# Antibody recognition of a Paenibacillaceae acyl carrier protein

The target, an acyl carrier protein from Paenibacillaceae: MPEQWSKEQIEEKVKQLVHEQLRVEPADIRDDADFVDDYGADSLDLTELVISLEDEFSVRVPESEMKRLNSVGAVVGFLAEQQSK

The starting antibody Fv, numbered sequentially along each chain: VH: QVQLVQSGAEVKKPGSSVKVSCKASGGEIIDFIIGWVRQAPGQGLEWVGSVRPKRERTNYARKFQGRVTITADKSSNIAYMELTSLRFEDTAVYYCARLSYYDDPVIGRPRFIGFDVWGQGTTVTVSS VL: QSALTQPPSASGSPGQSVTISCTGTYNDFGDYSYLSWYQQHAGKVPKLMIFEYSKRASGVPDRFSGSKSGNTASLTVSGLQAEDEADYYCSSYNLRRRSVVFGGGTKLTVL

Structure prediction before any mutation:
């Protein structure tokens, strides 16, 4: 388990999870795409993604942050912020 | 109203396999999680596994790992459970049931209700 | 994972209250866990009675109530009636593990 992730490493892993769990082709993964509106995710998909992020990055996502994690860019920003704490 | 109708009773020999079907009506299984629950004679309810057809994701109870395969055919609206290497203790009524949930708009994640729709059950008897 | 622990039997006279317990671990009652109660009459399919510890399913009389304290859930049947004689099961769904456990069941007898 990496102790410190670069922003590029975080982004790569997040995109991999989006590809695997939401079935989005890598070429269609954009930082600003909305998981619901652009990738057809429902609330269960989003919750399962958050669980995978928690496991992969060894973090806990507070319930108050879950609604804000609606794009790759938002997720990467959140995870990068968690490391600087 | 959503209904789940299962295939008929099966009598099987030890070491063989059984495949039970569960057809949904009044709703699309792509929107469901379908669980399989069994009940041996005089015994309690036991979860076997589940499938989420939208993502083709399956989960199995540890006891059945390696012997059970749960699938769903979205086009026919049918879920299946196949149990292999049957033993006498696999004699049970096998239910399919919808594991229901709703979106909580306040917290933005699902809240689970439980098994709110049940099939009629399929009796599987394993005997020599 | 371990089954939820229920007493194997419970009994009461008509009009009394009976409480059935369901004890598990943190994994059965913690974050991402959802507990429900089922009633099963002999020879019938199970029926959902209570979900999220204390919410009644549609059509369930208000004499059925549920509660939680720590890692124990309780089903209380007040104003006991003959038709309440059945087996009762608790069940916990854990979304993180995507797994279900059932209690061993409680046979409720109406004396």
């Amino acid at each position: 388990m990496p102790e410190q992730w670069s922003k590029e490493q975080i982004e790569e892993k997040v995109k991999q999870l989006v590809h695997e769990q939401l079935r989005v082709e890598p070429a269609d993964i954009r930082d600003d795409a909305d998981f619901v509106d652009d990738y057809g995710a429902d609330s269960l998909d989003l919750t399962e993604l958050v669980i995978s992020l928690e496991d992969e990055f060894s973090v806990r996502v507070p319930e108050s942050e879950m609604k804000r994690l609606n794009s790759v860019g938002a997720v990467v920003g959140f995870l990068a912020e968690q490391q600087s704490k | 109203q959503v209904q789940l109708v299962q295939s008929g009773a099966e009598v099987k020999k030890p070491g063989s396999s059984v495949k039970v079907s569960c057809k949904a009506s009044g709703g699309e299984i792509i929107d469901f999680i379908i669980g399989w629950v069994r009940q041996a004679p005089g015994q309690g309810l036991e979860w076997v596994g589940s499938v989420r057809p939208k993502r083709e994701r399956t989960n199995y109870a540890r006891k059945f790992q390696g012997r059970v395969t749960i699938t769903a055919d979205k086009s026919s609206n049918i879920a299946y459970m196949e149990l292999t290497s049957l033993r006498f203790e696999d004699t049970a009524v096998y239910y399919c049931a919808r594991l229901s949930y709703y979106d909580d708009p306040v917290i933005g994640r699902p809240r689970f209700i439980g098994f709110d729709v049940w099939g009629q059950g399929t009796t599987v008897t394993v005997s020599s | 994972q371990s089954a939820l622990t229920q007493p194997p039997s419970a009994s009461g006279s008509p009009g009394q209250s009976v409480t059935i317990s369901c004890t598990g671990t943190y994994n059965d009652f913690g974050d991402y866990s959802y507990l429900s109660w089922y009633q099963q009459h002999a020879g019938k399919v199970p029926k959902l009675m209570i979900f999220e510890y204390s919410k009644r399913a549609s059509g369930v009389p208000d004499r059925f109530s549920g509660s939680k304290s720590g890692n124990t859930a309780s089903l209380t049947v007040s104003g006991l009636q003959a038709e309440d004689e059945a087996d009762y099961y608790c069940s916990s769904y854990n979304l993180r593990r995507r797994s279900v456990v059932f209690g061993g069941g409680t046979k409720l007898t109406v004396l």

Every structure, and every gain, loss or tie in binding, is computed rather than measured.

## Design 1

Applied together, heavy-chain Arg52 to Tyr, Lys54 to Arg and Pro110 to Gln are predicted to be detrimental to binding. In CDR-H2, Tyr52 still touches target Leu44 but cannot replace the arginine's salt bridges to Asp42, Asp45 and Glu48. Arg54, though positive, loses the lysine's bridges to target Asp42 and Asp45, and Gln110 in CDR-H3 loses target Thr47. Poorer charge pairing is a likely cause, and the start remains the running best.

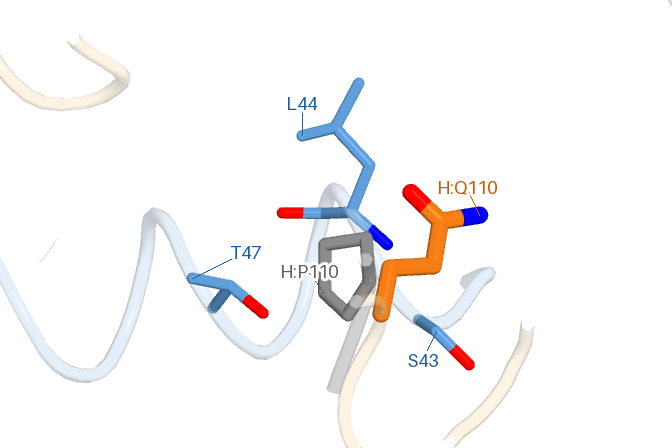
Heavy-chain Pro110 to Gln near target Ser43, Leu44 and Thr47, with the old side chain gray, the new one orange and target residues blue. In every panel, a dashed line is a polar contact in that particular model; the text goes by what most predictions agree on, which may be fewer bonds.

## Design 2

Against the running best, heavy-chain Tyr101 to Trp with light-chain Leu95 to Ile computes as positive for binding. Trp101 in CDR-H3 still lies against target Leu44, and Ile95 in CDR-L3 keeps Leu44, Thr47 and Ile51. With the partners unchanged, a better fit to this largely nonpolar helical surface is only an inference. Both changes are carried forward.

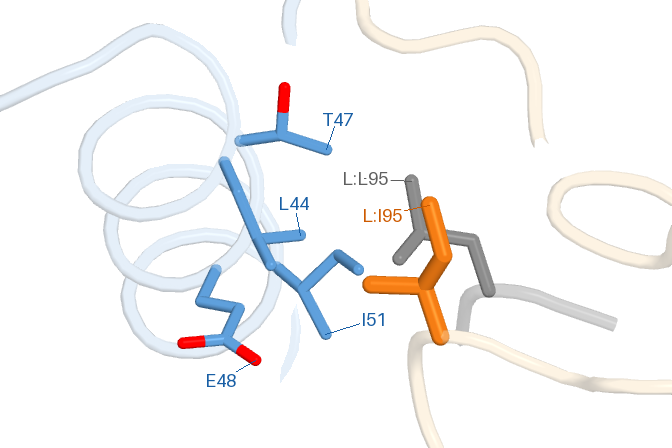
Light-chain Leu95 to Ile near target Leu44, Thr47, Glu48 and Ile51.

## Design 3

For heavy-chain Arg55 to Trp, the predicted verdict is neutral. This CDR-H2 residue trades its salt bridge with target Asp45 for a hydrogen bond, while the indole rests against Leu22, Arg23 and Asp45. The broader contact may offset the lost charge. The change is not kept.

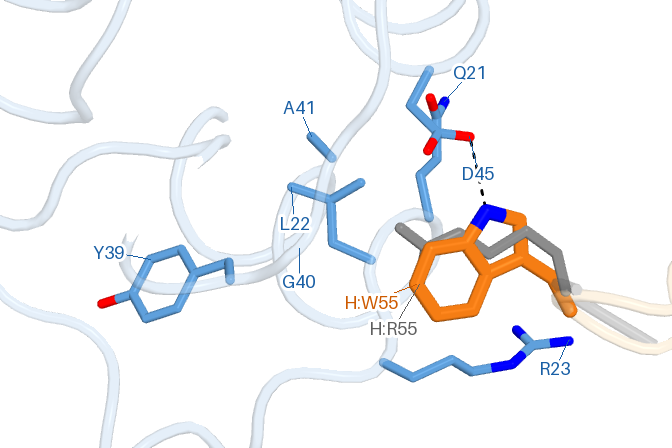
Heavy-chain Arg55 to Trp near target Leu22, Arg23 and Asp45.

## Design 4

Heavy-chain Val106 to Ile and Phe112 to Val, with light-chain Arg96 to Tyr, are predicted to be strongly detrimental. Position 106 only grazes target Lys67 either way, but Val112 no longer reaches Leu44 as the phenyl ring did. Tyr96 retains target Ile51 and hydrogen-bonds to Asp55, yet forfeits the salt bridges to Glu54 and Asp55. Either loss could explain the drop, and the running best stands.

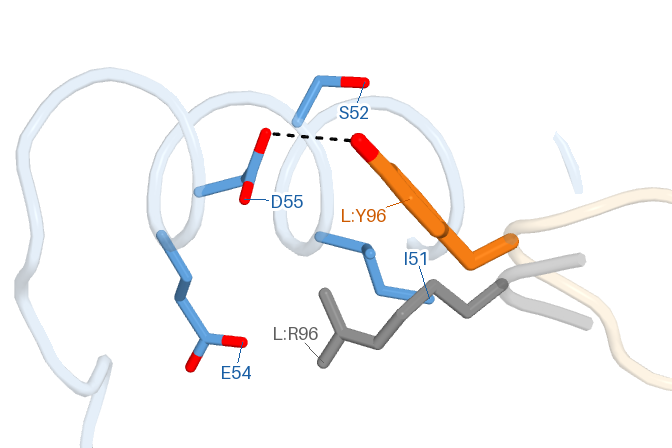
Light-chain Arg96 to Tyr near target Ile51, Glu54 and Asp55.

## Design 5

The computed outcome of heavy-chain Arg52 to Lys with Glu56 to Tyr is negative. Lys52 holds target Asp42 and Asp45 but misses Glu48, suggesting that arginine's broad guanidinium spans this acidic cluster better. Tyr56 exchanges a salt bridge with target Arg23 for a backbone hydrogen bond, and heavy-chain Lys54 loses target Asp45. Neither change is kept.

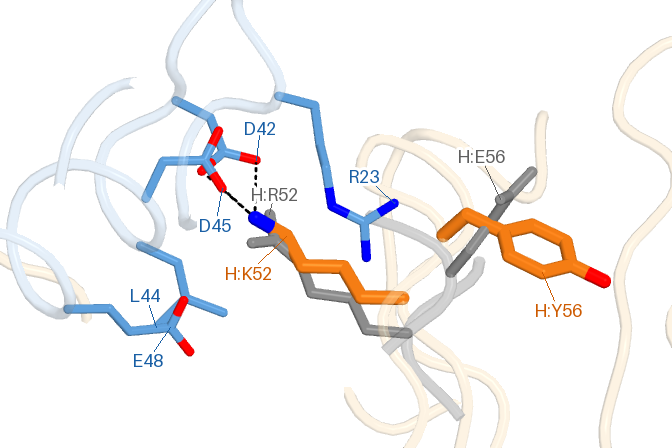
Heavy-chain Arg52 to Lys and Glu56 to Tyr near target Arg23, Asp42, Asp45 and Glu48.

## Design 6

For heavy-chain Arg109 to Gly, the modelled verdict is neutral. This CDR-H3 position gives up a salt bridge to target Glu63 and contact with Met66, and merely brushes Ser43 and Thr47. The arginine apparently contributes little overall, though it stays in the running best.

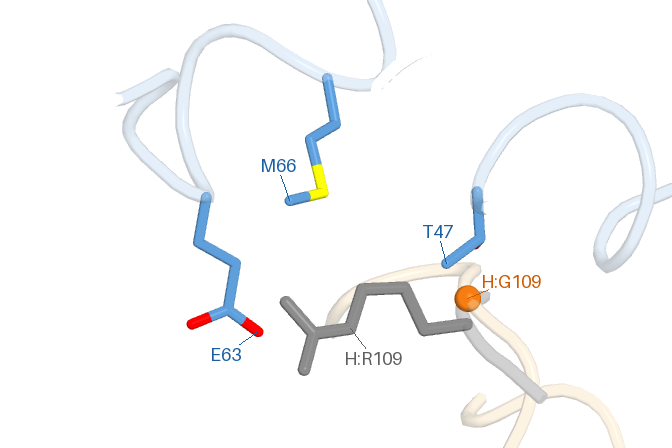
Heavy-chain Arg109 to Gly near target Thr47, Glu63 and Met66.

## Design 7

Heavy-chain Pro110 to Lys with light-chain Arg98 to Phe is predicted to weaken binding. Lys110 keeps target Ser43 but loses Leu44 and Thr47, a patch that may suit a long, charged side chain poorly. Phe98 in CDR-L3 gives up the salt bridge to target Glu48 and finds no replacement. Both changes are dropped.

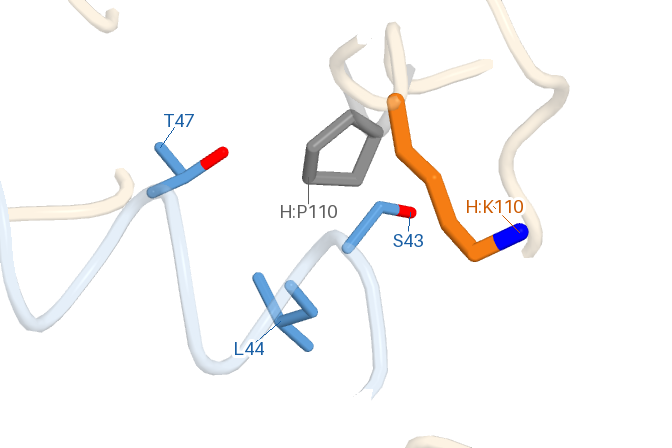
Heavy-chain Pro110 to Lys near target Ser43, Leu44 and Thr47.

## Design 8

Against the running best, heavy-chain Asp103 to Pro computes as flat. Proline cannot make the aspartate's hydrogen bond to target Ser43, so that CDR-H3 contact seems dispensable, perhaps because water competes for it. Asp103 stays.

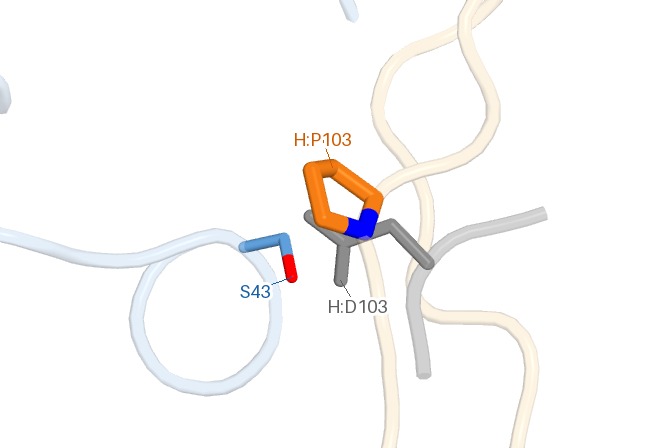
Heavy-chain Asp103 to Pro near target Ser43.

## Design 9

For heavy-chain Ile107 to Thr and Arg109 to Leu, with light-chain Asp31 to Glu, the predicted verdict is favorable. Leu109 replaces the salt bridge to target Glu63 with nonpolar contact and keeps Met66, while Thr107 loosens its contact with Glu63. Glu31 in CDR-L1, unlike the aspartate, reaches target Arg60 for a salt bridge, although it also approaches the like-charged Glu54. Their separate contributions are unknown, and all three are carried forward.

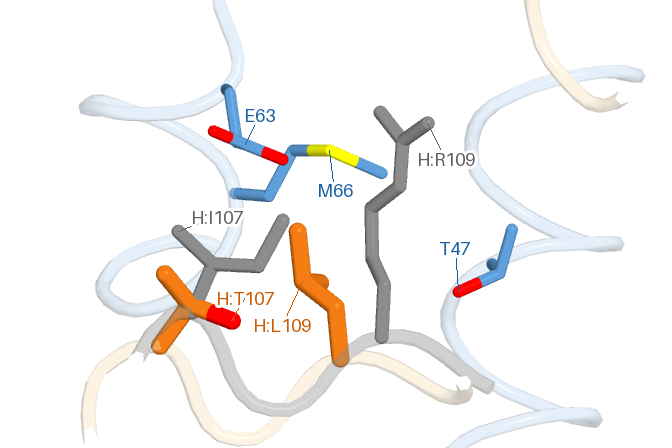
Heavy-chain Arg109 to Leu and Ile107 to Thr near target Thr47, Glu63 and Met66.

## Design 10

Heavy-chain Leu109 to Phe with light-chain Ile95 to Ala is expected to be detrimental. Phe109 keeps target Glu63 and Met66, but Ala95 loses Leu44 and Thr47 and scarcely reaches Ile51. Light-chain Tyr32 also loses target Thr47. Reduced coverage of the helix is the plausible cause, and the running best stands.

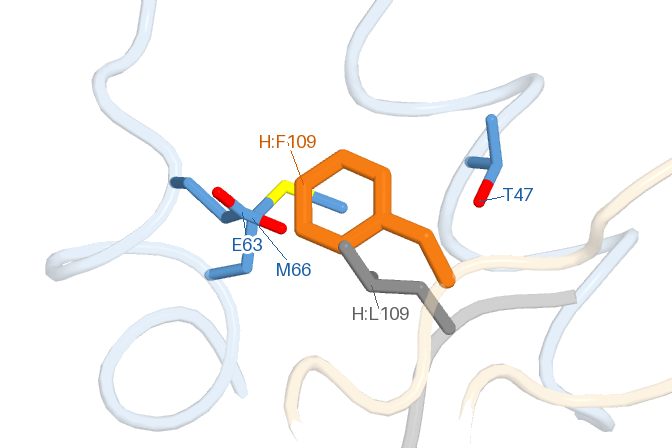
Heavy-chain Leu109 to Phe near target Thr47, Glu63 and Met66.

## Design 11

The computed outcome of heavy-chain Leu109 to Val with light-chain Ile95 to Lys is flat. Val109 retains target Glu63 and Met66. Lys95 leaves target Leu44 and Ile51, but keeps Thr47 and forms a salt bridge to Glu63. That bridge, unavailable to alanine, may compensate for the lost packing, including that of heavy-chain Phe112 and light-chain Tyr32. Neither change is kept.

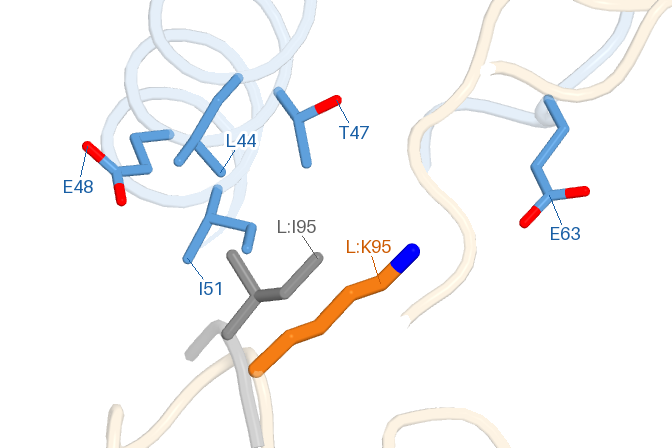
Light-chain Ile95 to Lys near target Leu44, Thr47, Ile51 and Glu63.

## Design 12

For heavy-chain Arg57 to Lys and Thr107 to Ile, with light-chain Tyr32 to Ile, the modelled verdict is unfavorable. Lys57 in CDR-H2 loses the salt bridge to target Glu48, as does the unchanged heavy-chain Arg52. Ile32 in CDR-L1 lacks the tyrosine's reach to target Thr47 and Ile51. Ile107 regains contact with target Glu63, apparently too little to compensate. The running best stands.

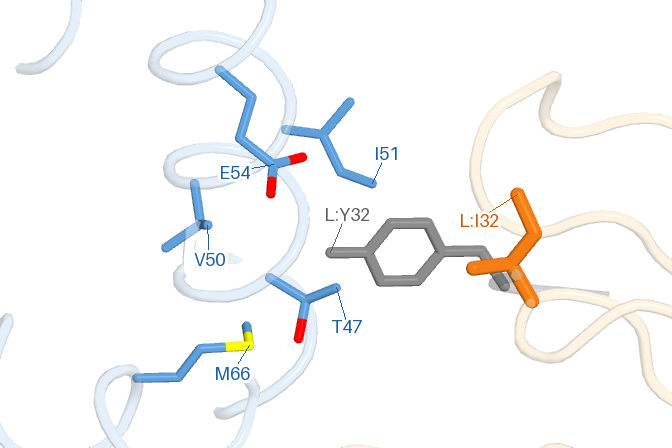
Light-chain Tyr32 to Ile near target Thr47, Ile51 and Glu54.

## Design 13

Applied alone, heavy-chain Pro110 to Ala is predicted to be beneficial. Alanine stays against target Ser43 and Leu44 and adds backbone hydrogen bonds with Ser43 and Thr47. Unlike proline it has an amide NH to donate, and its small size probably lets the loop settle closely, as glutamine and lysine may not. Heavy-chain Pro105 also gains a backbone hydrogen bond to target Lys67, while light-chain Ile95 loses target Leu44. The change is carried forward.

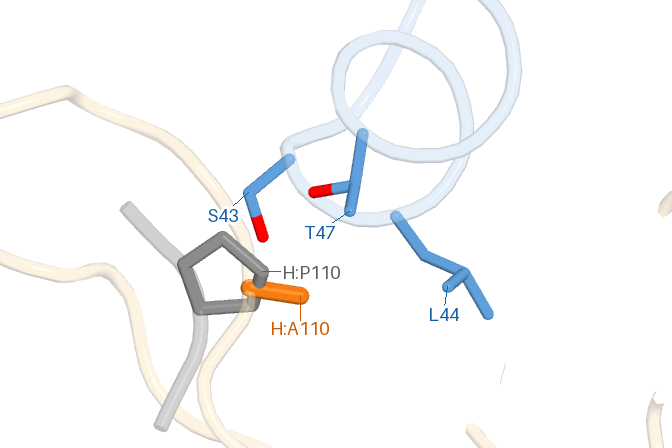
Heavy-chain Pro110 to Ala near target Ser43, Leu44 and Thr47.

## Design 14

Against the running best, heavy-chain Arg52 to Tyr and Thr107 to Leu, with light-chain Tyr32 to Asp, compute as negative. Tyr52 offers a hydrogen bond to target Asp42 in place of the arginine's salt bridges, while Leu107 keeps Glu63 and Met66. Asp32 pairs with target Arg60 but abandons Thr47, Ile51 and a hydrogen bond to Glu54. The losses at 52 and 32 probably dominate, and nothing is kept.

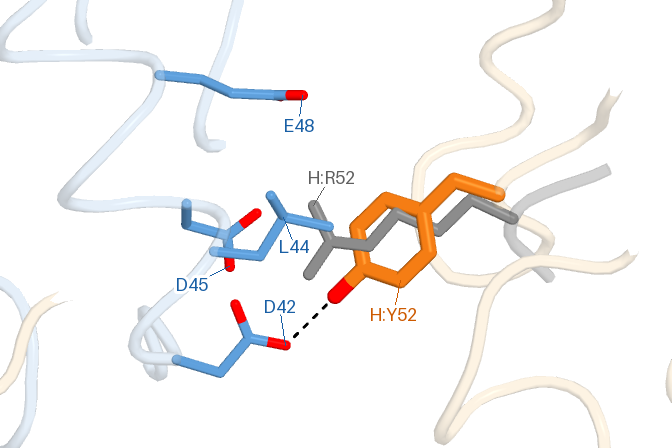
Heavy-chain Arg52 to Tyr near target Asp42, Leu44, Asp45 and Glu48.

## Design 15

For heavy-chain Trp101 to Val and Ala110 to Tyr, with light-chain Tyr32 to Ala, the predicted verdict is strongly unfavorable. Val101 loses target Ser43 and Leu44, and Ala32 loses Thr47, Ile51 and Glu54. Tyr110 still touches target Ser43 and Leu44 but lacks alanine's backbone hydrogen bond to Ser43. Removing both aromatic side chains while crowding position 110 plausibly accounts for the drop, and the changes are discarded.

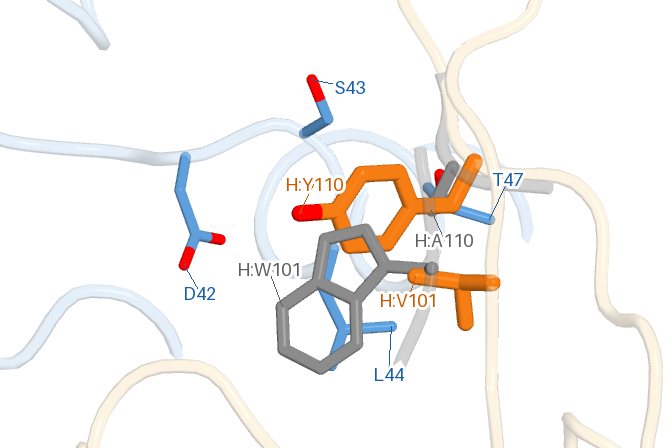
Heavy-chain Ala110 to Tyr and Trp101 to Val near target Ser43, Leu44 and Thr47.

## What the target wants from a binder

Design 13 is the overall best, predicted to bind far better than the start through a confidently modelled interface. It carries heavy-chain Trp101, Thr107, Leu109 and Ala110, and light-chain Glu31 and Ile95.

Its sequence: VH: QVQLVQSGAEVKKPGSSVKVSCKASGGEIIDFIIGWVRQAPGQGLEWVGSVRPKRERTNYARKFQGRVTITADKSSNIAYMELTSLRFEDTAVYYCARLSWYDDPVTGLARFIGFDVWGQGTTVTVSS VL: QSALTQPPSASGSPGQSVTISCTGTYNDFGEYSYLSWYQQHAGKVPKLMIFEYSKRASGVPDRFSGSKSGNTASLTVSGLQAEDEADYYCSSYNIRRRSVVFGGGTKLTVL

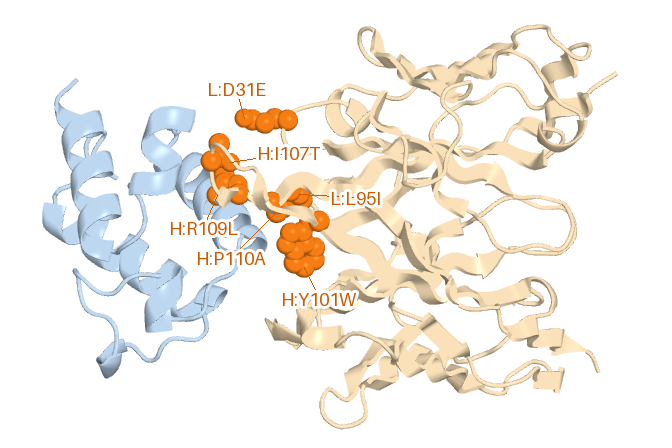
The final complex, with the target pale blue, the binder pale orange and side chains that differ from the start as orange spheres.

The predictions favor positive charge facing the target's acidic residues. Heavy-chain Arg52, Lys54 and Arg57 and light-chain Arg98 serve the cluster of target Asp42, Asp45 and Glu48, while light-chain Arg96 meets target Asp55.

They also favor substantial side chains over the helix: heavy-chain Trp101 and Phe112 against target Leu44, and light-chain Tyr32 and Ile95 against target Thr47 and Ile51. Heavy-chain Leu109 finally nestles among target Leu46, Thr47, Val50 and Met66. The only gain traced to a single change is heavy-chain Ala110, a small residue whose backbone can bond to the helix. Heavy-chain positions 55, 103 and 109 each tolerate a very different residue.

The changes to avoid, judging from designs that alter several positions at once, are replacing the basic residues at heavy-chain 52, 54 and 57 or light-chain 96 and 98, even by swapping arginine and lysine, shrinking the aromatic contacts, and placing a bulky side chain at heavy-chain 110.